# Side-chain changes in a nanobody directed at a MaoC family dehydratase

The starting design was a nanobody modelled against a MaoC family dehydratase from Pseudomonadota. All structures and binding outcomes described here came from evaluating computer-built interfaces, not from measurement.

Target sequence: MPHAKSGNFCAFTFDNAREFVGREIGVTAWHRVTQDQVDRFADVTRDHDWMHVDPERARRELPYGGTISFGFYTLSLLTAFSHEVGLWPDGAGYGLNYGLNRVRWMAPVPVGSRIRGRFVLEAFDPHPSGGYLSTTRATVEIEGEEKPAMVAEWLGLFMRGADAA

Starting nanobody: QVQLVESGGALVQPGGSLRLSCAASGFSLIYYATRWYRQAPGKEREWVAGMKGLTGTTSYEDSVKGRFTISRDDARNTVYLQMNSLKPEDTAVYYCNVNAGQSYWGQGTQVTVSS

In silico complex, binder last:
Amino acid sequence: MPHAKSGNFCAFTFDNAREFVGREIGVTAWHRVTQDQVDRFADVTRDHDWMHVDPERARRELPYGGTISFGFYTLSLLTAFSHEVGLWPDGAGYGLNYGLNRVRWMAPVPVGSRIRGRFVLEAFDPHPSGGYLSTTRATVEIEGEEKPAMVAEWLGLFMRGADAA
Amino acid sequence: QVQLVESGGALVQPGGSLRLSCAASGFSLIYYATRWYRQAPGKEREWVAGMKGLTGTTSYEDSVKGRFTISRDDARNTVYLQMNSLKPEDTAVYYCNVNAGQSYWGQGTQVTVSS
Repeated sequence: MPHAKSGNFCAFTFDNAREFVGREIGVTAWHRVTQDQVDRFADVTRDHDWMHVDPERARRELPYGGTISFGFYTLSLLTAFSHEVGLWPDGAGYGLNYGLNRVRWMAPVPVGSRIRGRFVLEAFDPHPSGGYLSTTRATVEIEGEEKPAMVAEWLGLFMRGADAA
Repeated sequence: QVQLVESGGALVQPGGSLRLSCAASGFSLIYYATRWYRQAPGKEREWVAGMKGLTGTTSYEDSVKGRFTISRDDARNTVYLQMNSLKPEDTAVYYCNVNAGQSYWGQGTQVTVSS
């Protein structure tokens, strides 16, 4: 039980979460980034830069064989990835997306690539609000590439559930 | 408005089988990790089984491995717990759970394993 459960669904609690510090606590499936997704993100954010939405020009002028995804789209996927793998401490009543310490986009994501989220718990500390602040290193990997799309230090604030048995 | 409703709990003899259901409304289960928990009288609620979103990768608490199977019917937006080779120590109220901004629980369904 002391060994990290790499790639496995892992339930940790408010009481034992510190034992998971430094360990991988979730990995998603691979997800394909499509032009339709990128186009929709461009519409919602009103950012139609040619490198994201103009495949012909991108093939001509970029070295990636076509368009690339948005760095902010990659960041926005962290919440969906967390839902997929179930990153919450057991017994939480609710959690808040508290912030980010750092975000670095290390490599562009070519449209058509597959990406996945990998999560390592870096800290789980009492917070003055009465809850617990998790710090999670989120790495978004690109299939077949050593450089990740993104590395982020992601902060979540978790409150114990009143009715958690 | 997210809602989870468990059903299928019953009284069964040792060695028997049951299938529990957890029907979800207000969101699509396929995108979320789902978990089964159980709580016996006077005890803390304990995790039993889990299923990741999308791929449906499963995991189980050691005492139920090989006897219980979690599965999902995407068209019915329902997660199941198939329980085989039931033992008296499996007696509990069974709950399903999803976490998404807040923790969502069903009302629970009673399973009783007794001669």

Residues are numbered sequentially along each chain, without an antibody scheme. In CDR1, Ala33 and Arg35 lay against target Phe9 and hydrogen-bonded to the backbone of target His83 and Gly86, respectively. CDR2 also met Phe9 and reached the target's helical Glu84 and Val85. CDR3 paired its backbone with target strand residues Gly93 and Gly95, while framework Tyr37 hydrogen-bonded to target Asp90.

## 1. Leu54 to Tyr

Leu54 in CDR2 rested against target His31 and Glu84. The tyrosine mutant was a better predicted binder and became the incumbent, the design on which further changes were made. Tyr54 kept both partners, although binder Ser59 lost contact with target Phe9. The aromatic ring may have covered this patch more fully than leucine.

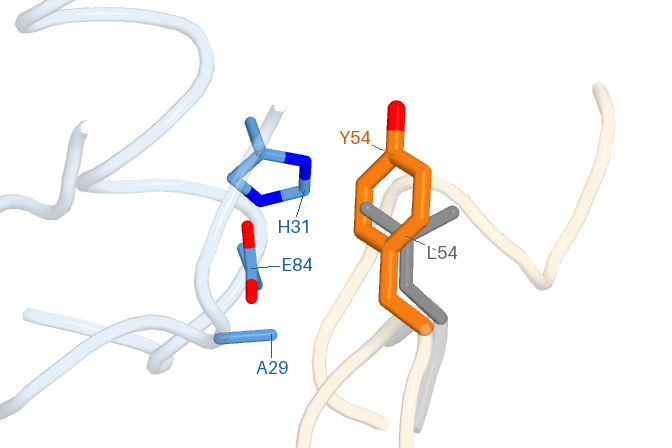
Leu54 to Tyr near target Ala29, His31 and Glu84, with the old side chain gray, the new one orange and target residues blue. The close-ups each come from a single predicted structure, whose polar contacts are dashed; the text follows the consensus of the predictions, so the two can differ.

## 2. Ser28 to Thr and Lys52 to Arg

Ser28 in CDR1 had no stable contact, whereas Lys52 in CDR2 touched target Phe9 and Val85 and bonded to the Val27 backbone. The mutant was predicted to bind better, and both changes were kept. Thr28 remained uninvolved. Arg52 retained the packing and hydrogen-bonded instead to the target backbone at Gly7, Asn8, Ile25 and Val85. Its guanidinium group can bridge several carbonyls, a plausible advantage, though neither change was tested alone.

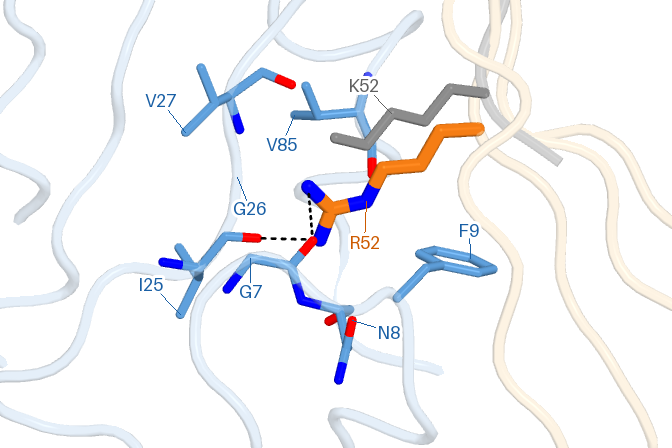
Lys52 to Arg among target Gly7, Asn8, Phe9, Ile25, Val27 and Val85.

## 3. Gly53 to Asn

Gly53 in CDR2 shared a backbone hydrogen bond with target Glu84. Asparagine gave a poorer predicted binder and was discarded. Asn53 held no lasting contact, perhaps because the bond required a loop conformation that glycine adopts more easily.

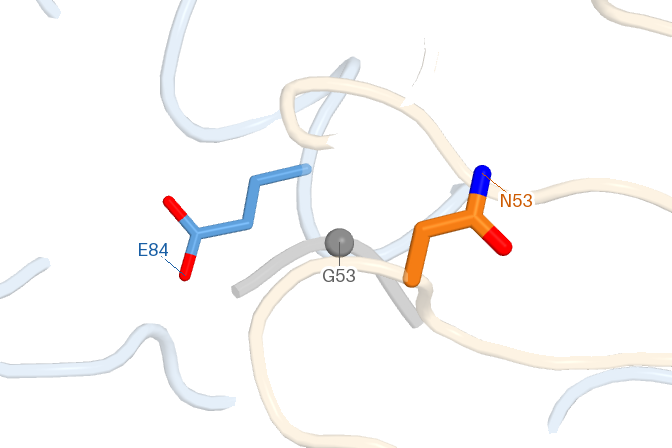
Gly53 to Asn beside target Glu84.

## 4. Ala33 to Asn

Ala33 in CDR1 touched target Phe9 and made a backbone hydrogen bond with target His83. The mutant was predicted to bind far worse, and the incumbent stood. No reliable binding arrangement emerged, so contacts could not explain the loss, although a polar amide may have been ill suited to the methyl group's nonpolar surroundings.

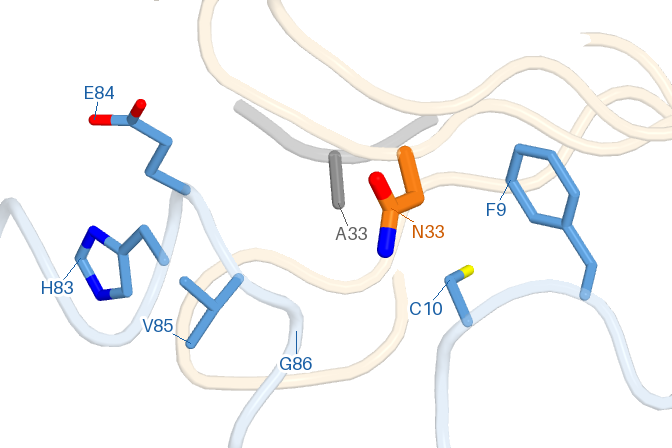
Ala33 to Asn with target Phe9, Cys10 and His83 through Gly86.

## 5. Tyr31 to Val and Ala33 to Trp

In the incumbent's CDR1, Tyr31 shared a backbone hydrogen bond with target Glu84, and Ala33 engaged target Phe9 and His83. This mutant was a far poorer predicted binder and was dropped. It could not be placed confidently on the target. Crowding by the indole was plausible, but could not be separated from the effect of Val31.

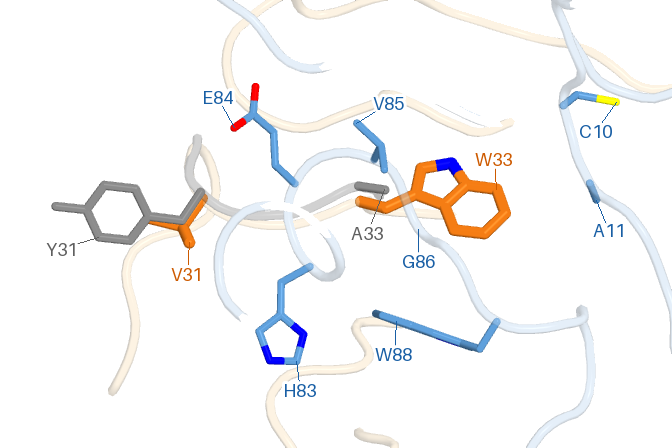
Tyr31 to Val and Ala33 to Trp with target Cys10, His83 through Gly86, and Trp88.

## 6. Ala33 to Val

Valine replaced the binder alanine lying against target Phe9. Predicted binding was worse, so alanine stayed. Val33 preserved the bond to target His83 but touched Val85 and Gly86 instead of Phe9, and binder Arg35 lost its bond to the Gly86 backbone. Even a modest nonpolar enlargement appeared to disturb the fit.

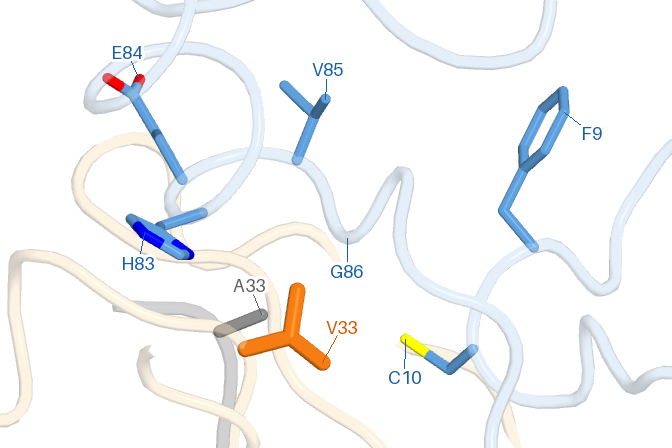
Ala33 to Val with target Phe9, His83, Val85 and Gly86.

## 7. Thr55 to Lys

Thr55 in CDR2 sat against Ala29 in a target loop. The lysine mutant was predicted to bind worse and was set aside. Lys55 found no consistent partner, suggesting that a long, charged chain could not reproduce threonine's compact contact.

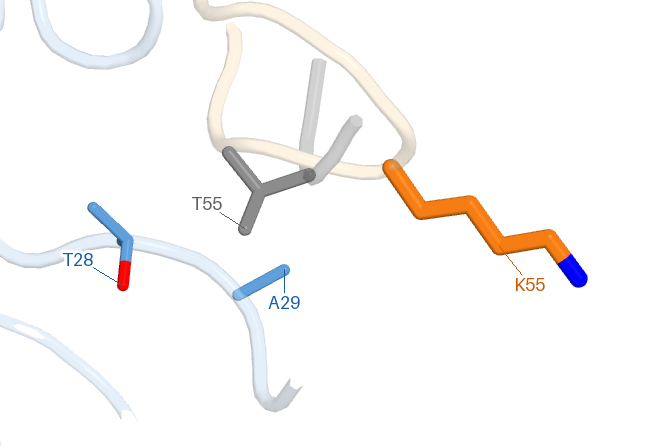
Thr55 to Lys near target Thr28 and Ala29.

## 8. Gly50 to His

Gly50 in CDR2 only grazed target Phe9. Histidine made a poorer predicted binder and was not retained. His50 reached target Cys10 and binder Trp47 gained target His3, but binder Ala33 and Arg52 both lost Phe9, and Arg52 lost its bond to target Ile25. The added ring probably displaced more useful interactions than it supplied.

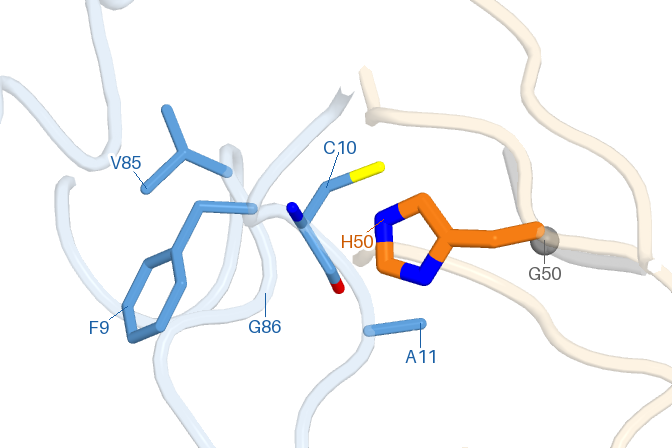
Gly50 to His near target Phe9, Cys10 and Ala11.

## 9. Arg52 to Lys and Gly53 to Asp

In CDR2, Arg52 contacted target Phe9, Val85 and several backbone groups, while Gly53 bonded to target Glu84. The mutant was predicted to bind far worse, leaving the incumbent in place. Its position on the target was uncertain. Earlier designs had accommodated Lys52, so suspicion fell on replacing glycine with an acid near Glu84, but that change was not isolated.

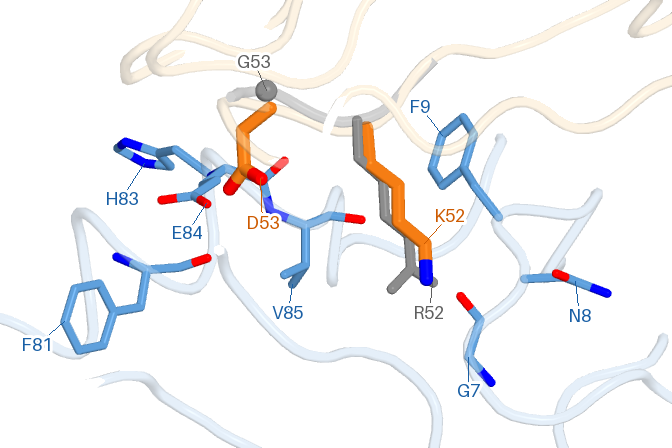
Arg52 to Lys and Gly53 to Asp, superimposed on the incumbent's pose, with target Phe9, Glu84 and Val85.

## 10. Arg52 to Asp and Ser59 to Ala

Both CDR2 residues touched target Phe9 in the incumbent; Ser59 also bonded to its backbone, and Arg52 to other target backbone groups. The result was a poorer predicted binder, and neither change was kept. Asp52 touched only target Val85, Ala59 had no stable partner, and binder Ala33 traded Phe9 for target Glu84 and Val85. A carboxylate cannot donate arginine's hydrogen bonds, although losing the serine hydroxyl may also have mattered.

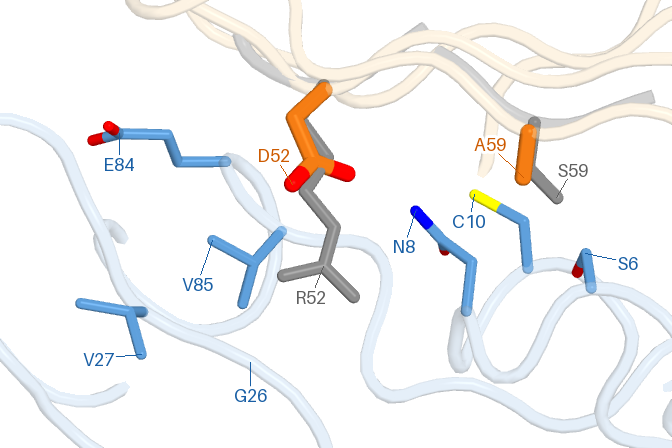
Arg52 to Asp and Ser59 to Ala with target Asn8, Cys10, Glu84 and Val85.

## 11. Ser59 to Met

Binder Ser59, which touched target Phe9 and bonded to its backbone, was next changed alone. Predicted binding was about the same, and serine remained. Met59 lost the hydrogen bond but lay against target Asn8 and Phe9, so extra packing may have offset the loss.

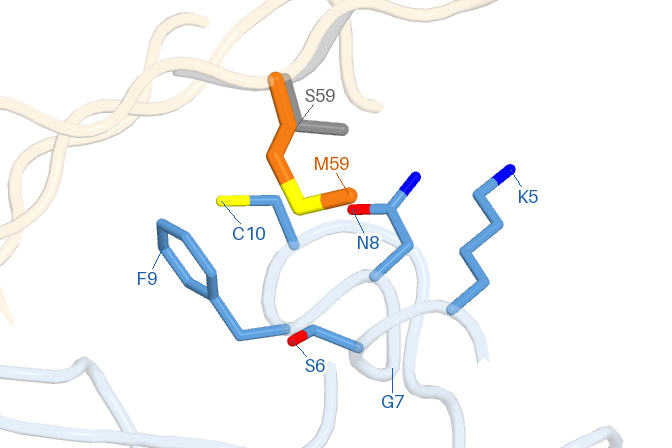
Ser59 to Met alongside target Lys5 through Cys10.

## 12. Ala33 to Gln

Glutamine replaced the CDR1 alanine that met target Phe9 and His83. The mutant was predicted to bind worse and was rejected. Gln33 kept the His83 bond, touched target Cys10 and Gly86, and bonded to the Val85 backbone, yet both it and binder Arg52 lost Phe9. The new contacts apparently did not compensate. Size alone could not explain this position, since the shorter asparagine had fared worse still.

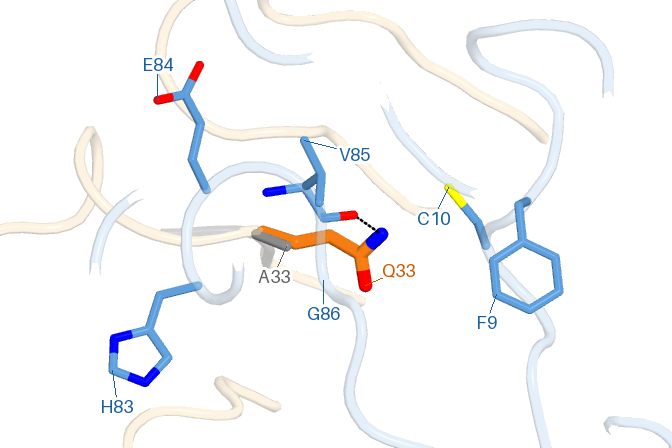
Ala33 to Gln with target Phe9, Cys10 and His83 through Gly86.

## 13. Gln102 to Met

Gln102 in CDR3 made only glancing contact with target Trp88 and Gly93. The methionine mutant was a better predicted binder and became the incumbent. Met102 settled against target Tyr94, and binder Ser103 gained contact with Trp88. A flexible, nonpolar thioether probably suited this aromatic patch better than an amide.

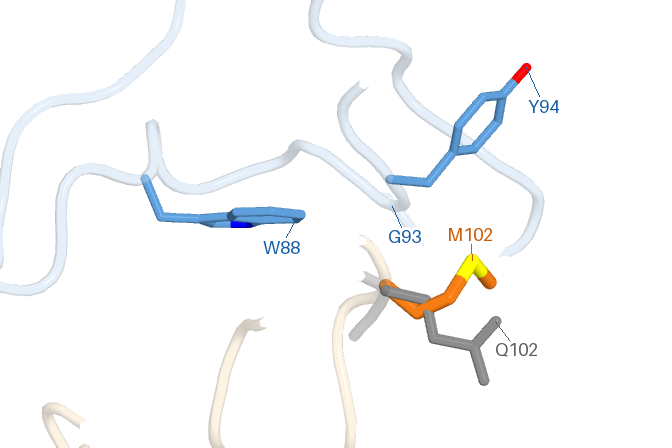
Gln102 to Met near target Trp88, Gly93 and Tyr94.

## 14. Tyr31 to Asn and Thr58 to Val

Tyr31 in CDR1 bonded to target Glu84 through its backbone, and Thr58 in CDR2 had no persistent contact. The mutant was predicted to bind about as well as the incumbent, which was retained. Asn31 kept the bond and Val58 gained no partner, suggesting that neither side chain contributed much.

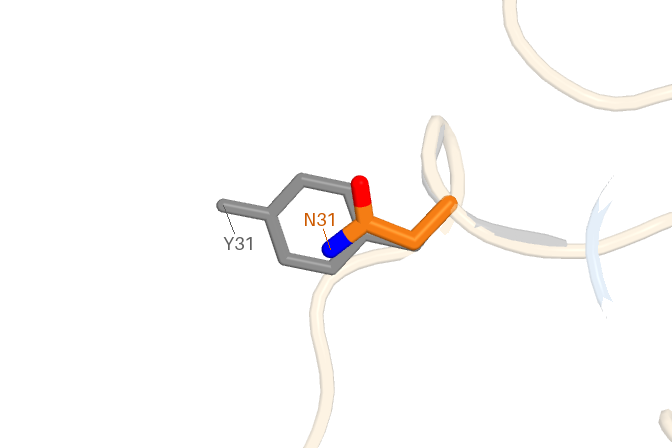
Tyr31 to Asn, with no target residue near enough to be drawn.

## 15. Arg52 to Tyr

In the incumbent's CDR2, Arg52 touched target Phe9 and Val85 and bonded to the Ile25 and Val85 backbones. Tyrosine gave a poorer predicted binder and was not adopted. Tyr52 kept only the Val85 packing, a contact that binder Ala33 also acquired, while binder Met102 and Ser103 lost target Tyr94 and Trp88, respectively. The rigid ring probably could not replace arginine's hydrogen bonding and may have shifted the binder.

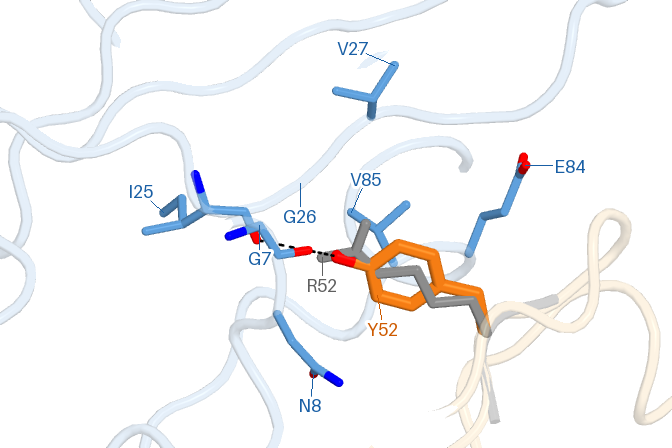
Arg52 to Tyr with target Gly7, Asn8, Ile25 and Val85.

## The resulting design and the target's preferences

The best design was mutant 13, which combined Ser28 to Thr, Lys52 to Arg, Leu54 to Tyr and Gln102 to Met. It was a far better predicted binder than the starting nanobody, with a confidently modelled interface.

Final nanobody: QVQLVESGGALVQPGGSLRLSCAASGFTLIYYATRWYRQAPGKEREWVAGMRGYTGTTSYEDSVKGRFTISRDDARNTVYLQMNSLKPEDTAVYYCNVNAGMSYWGQGTQVTVSS

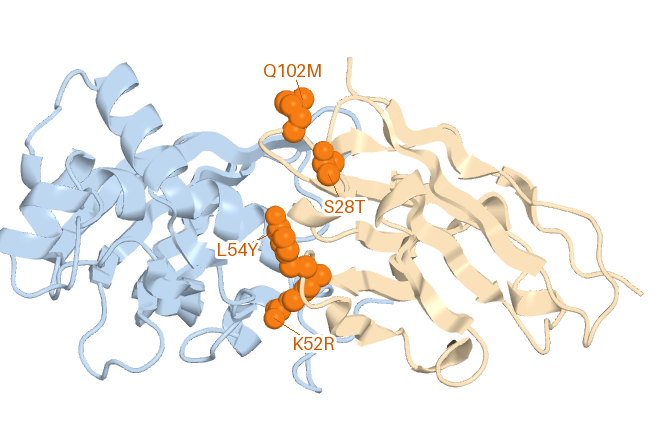
The whole final complex, with the target pale blue, the binder pale orange and side chains differing from the start as orange spheres.

The predictions favored a close fit around target Phe9 and His83 through Gly86, provided by small binder residues at 33, 50 and 53 (alanine, glycine and glycine) and a hydrogen-bond-donating arginine at 52. They also favored an aromatic residue at 54 against target His31 and Glu84, compact threonine at 55, and nonpolar methionine at 102 against target Tyr94. The CDR3 backbone pairing and the hydrogen bonds from binder Arg35 and Tyr37 persisted but were not tested directly.

Binder positions 31, 58 and 59 tolerated asparagine, valine and methionine, respectively. The predictions argued against enlarging positions 33, 50 or 53, replacing Arg52, or placing lysine at 55, and against new contacts gained at the expense of the hold that Ala33 and Arg52 had on target Phe9.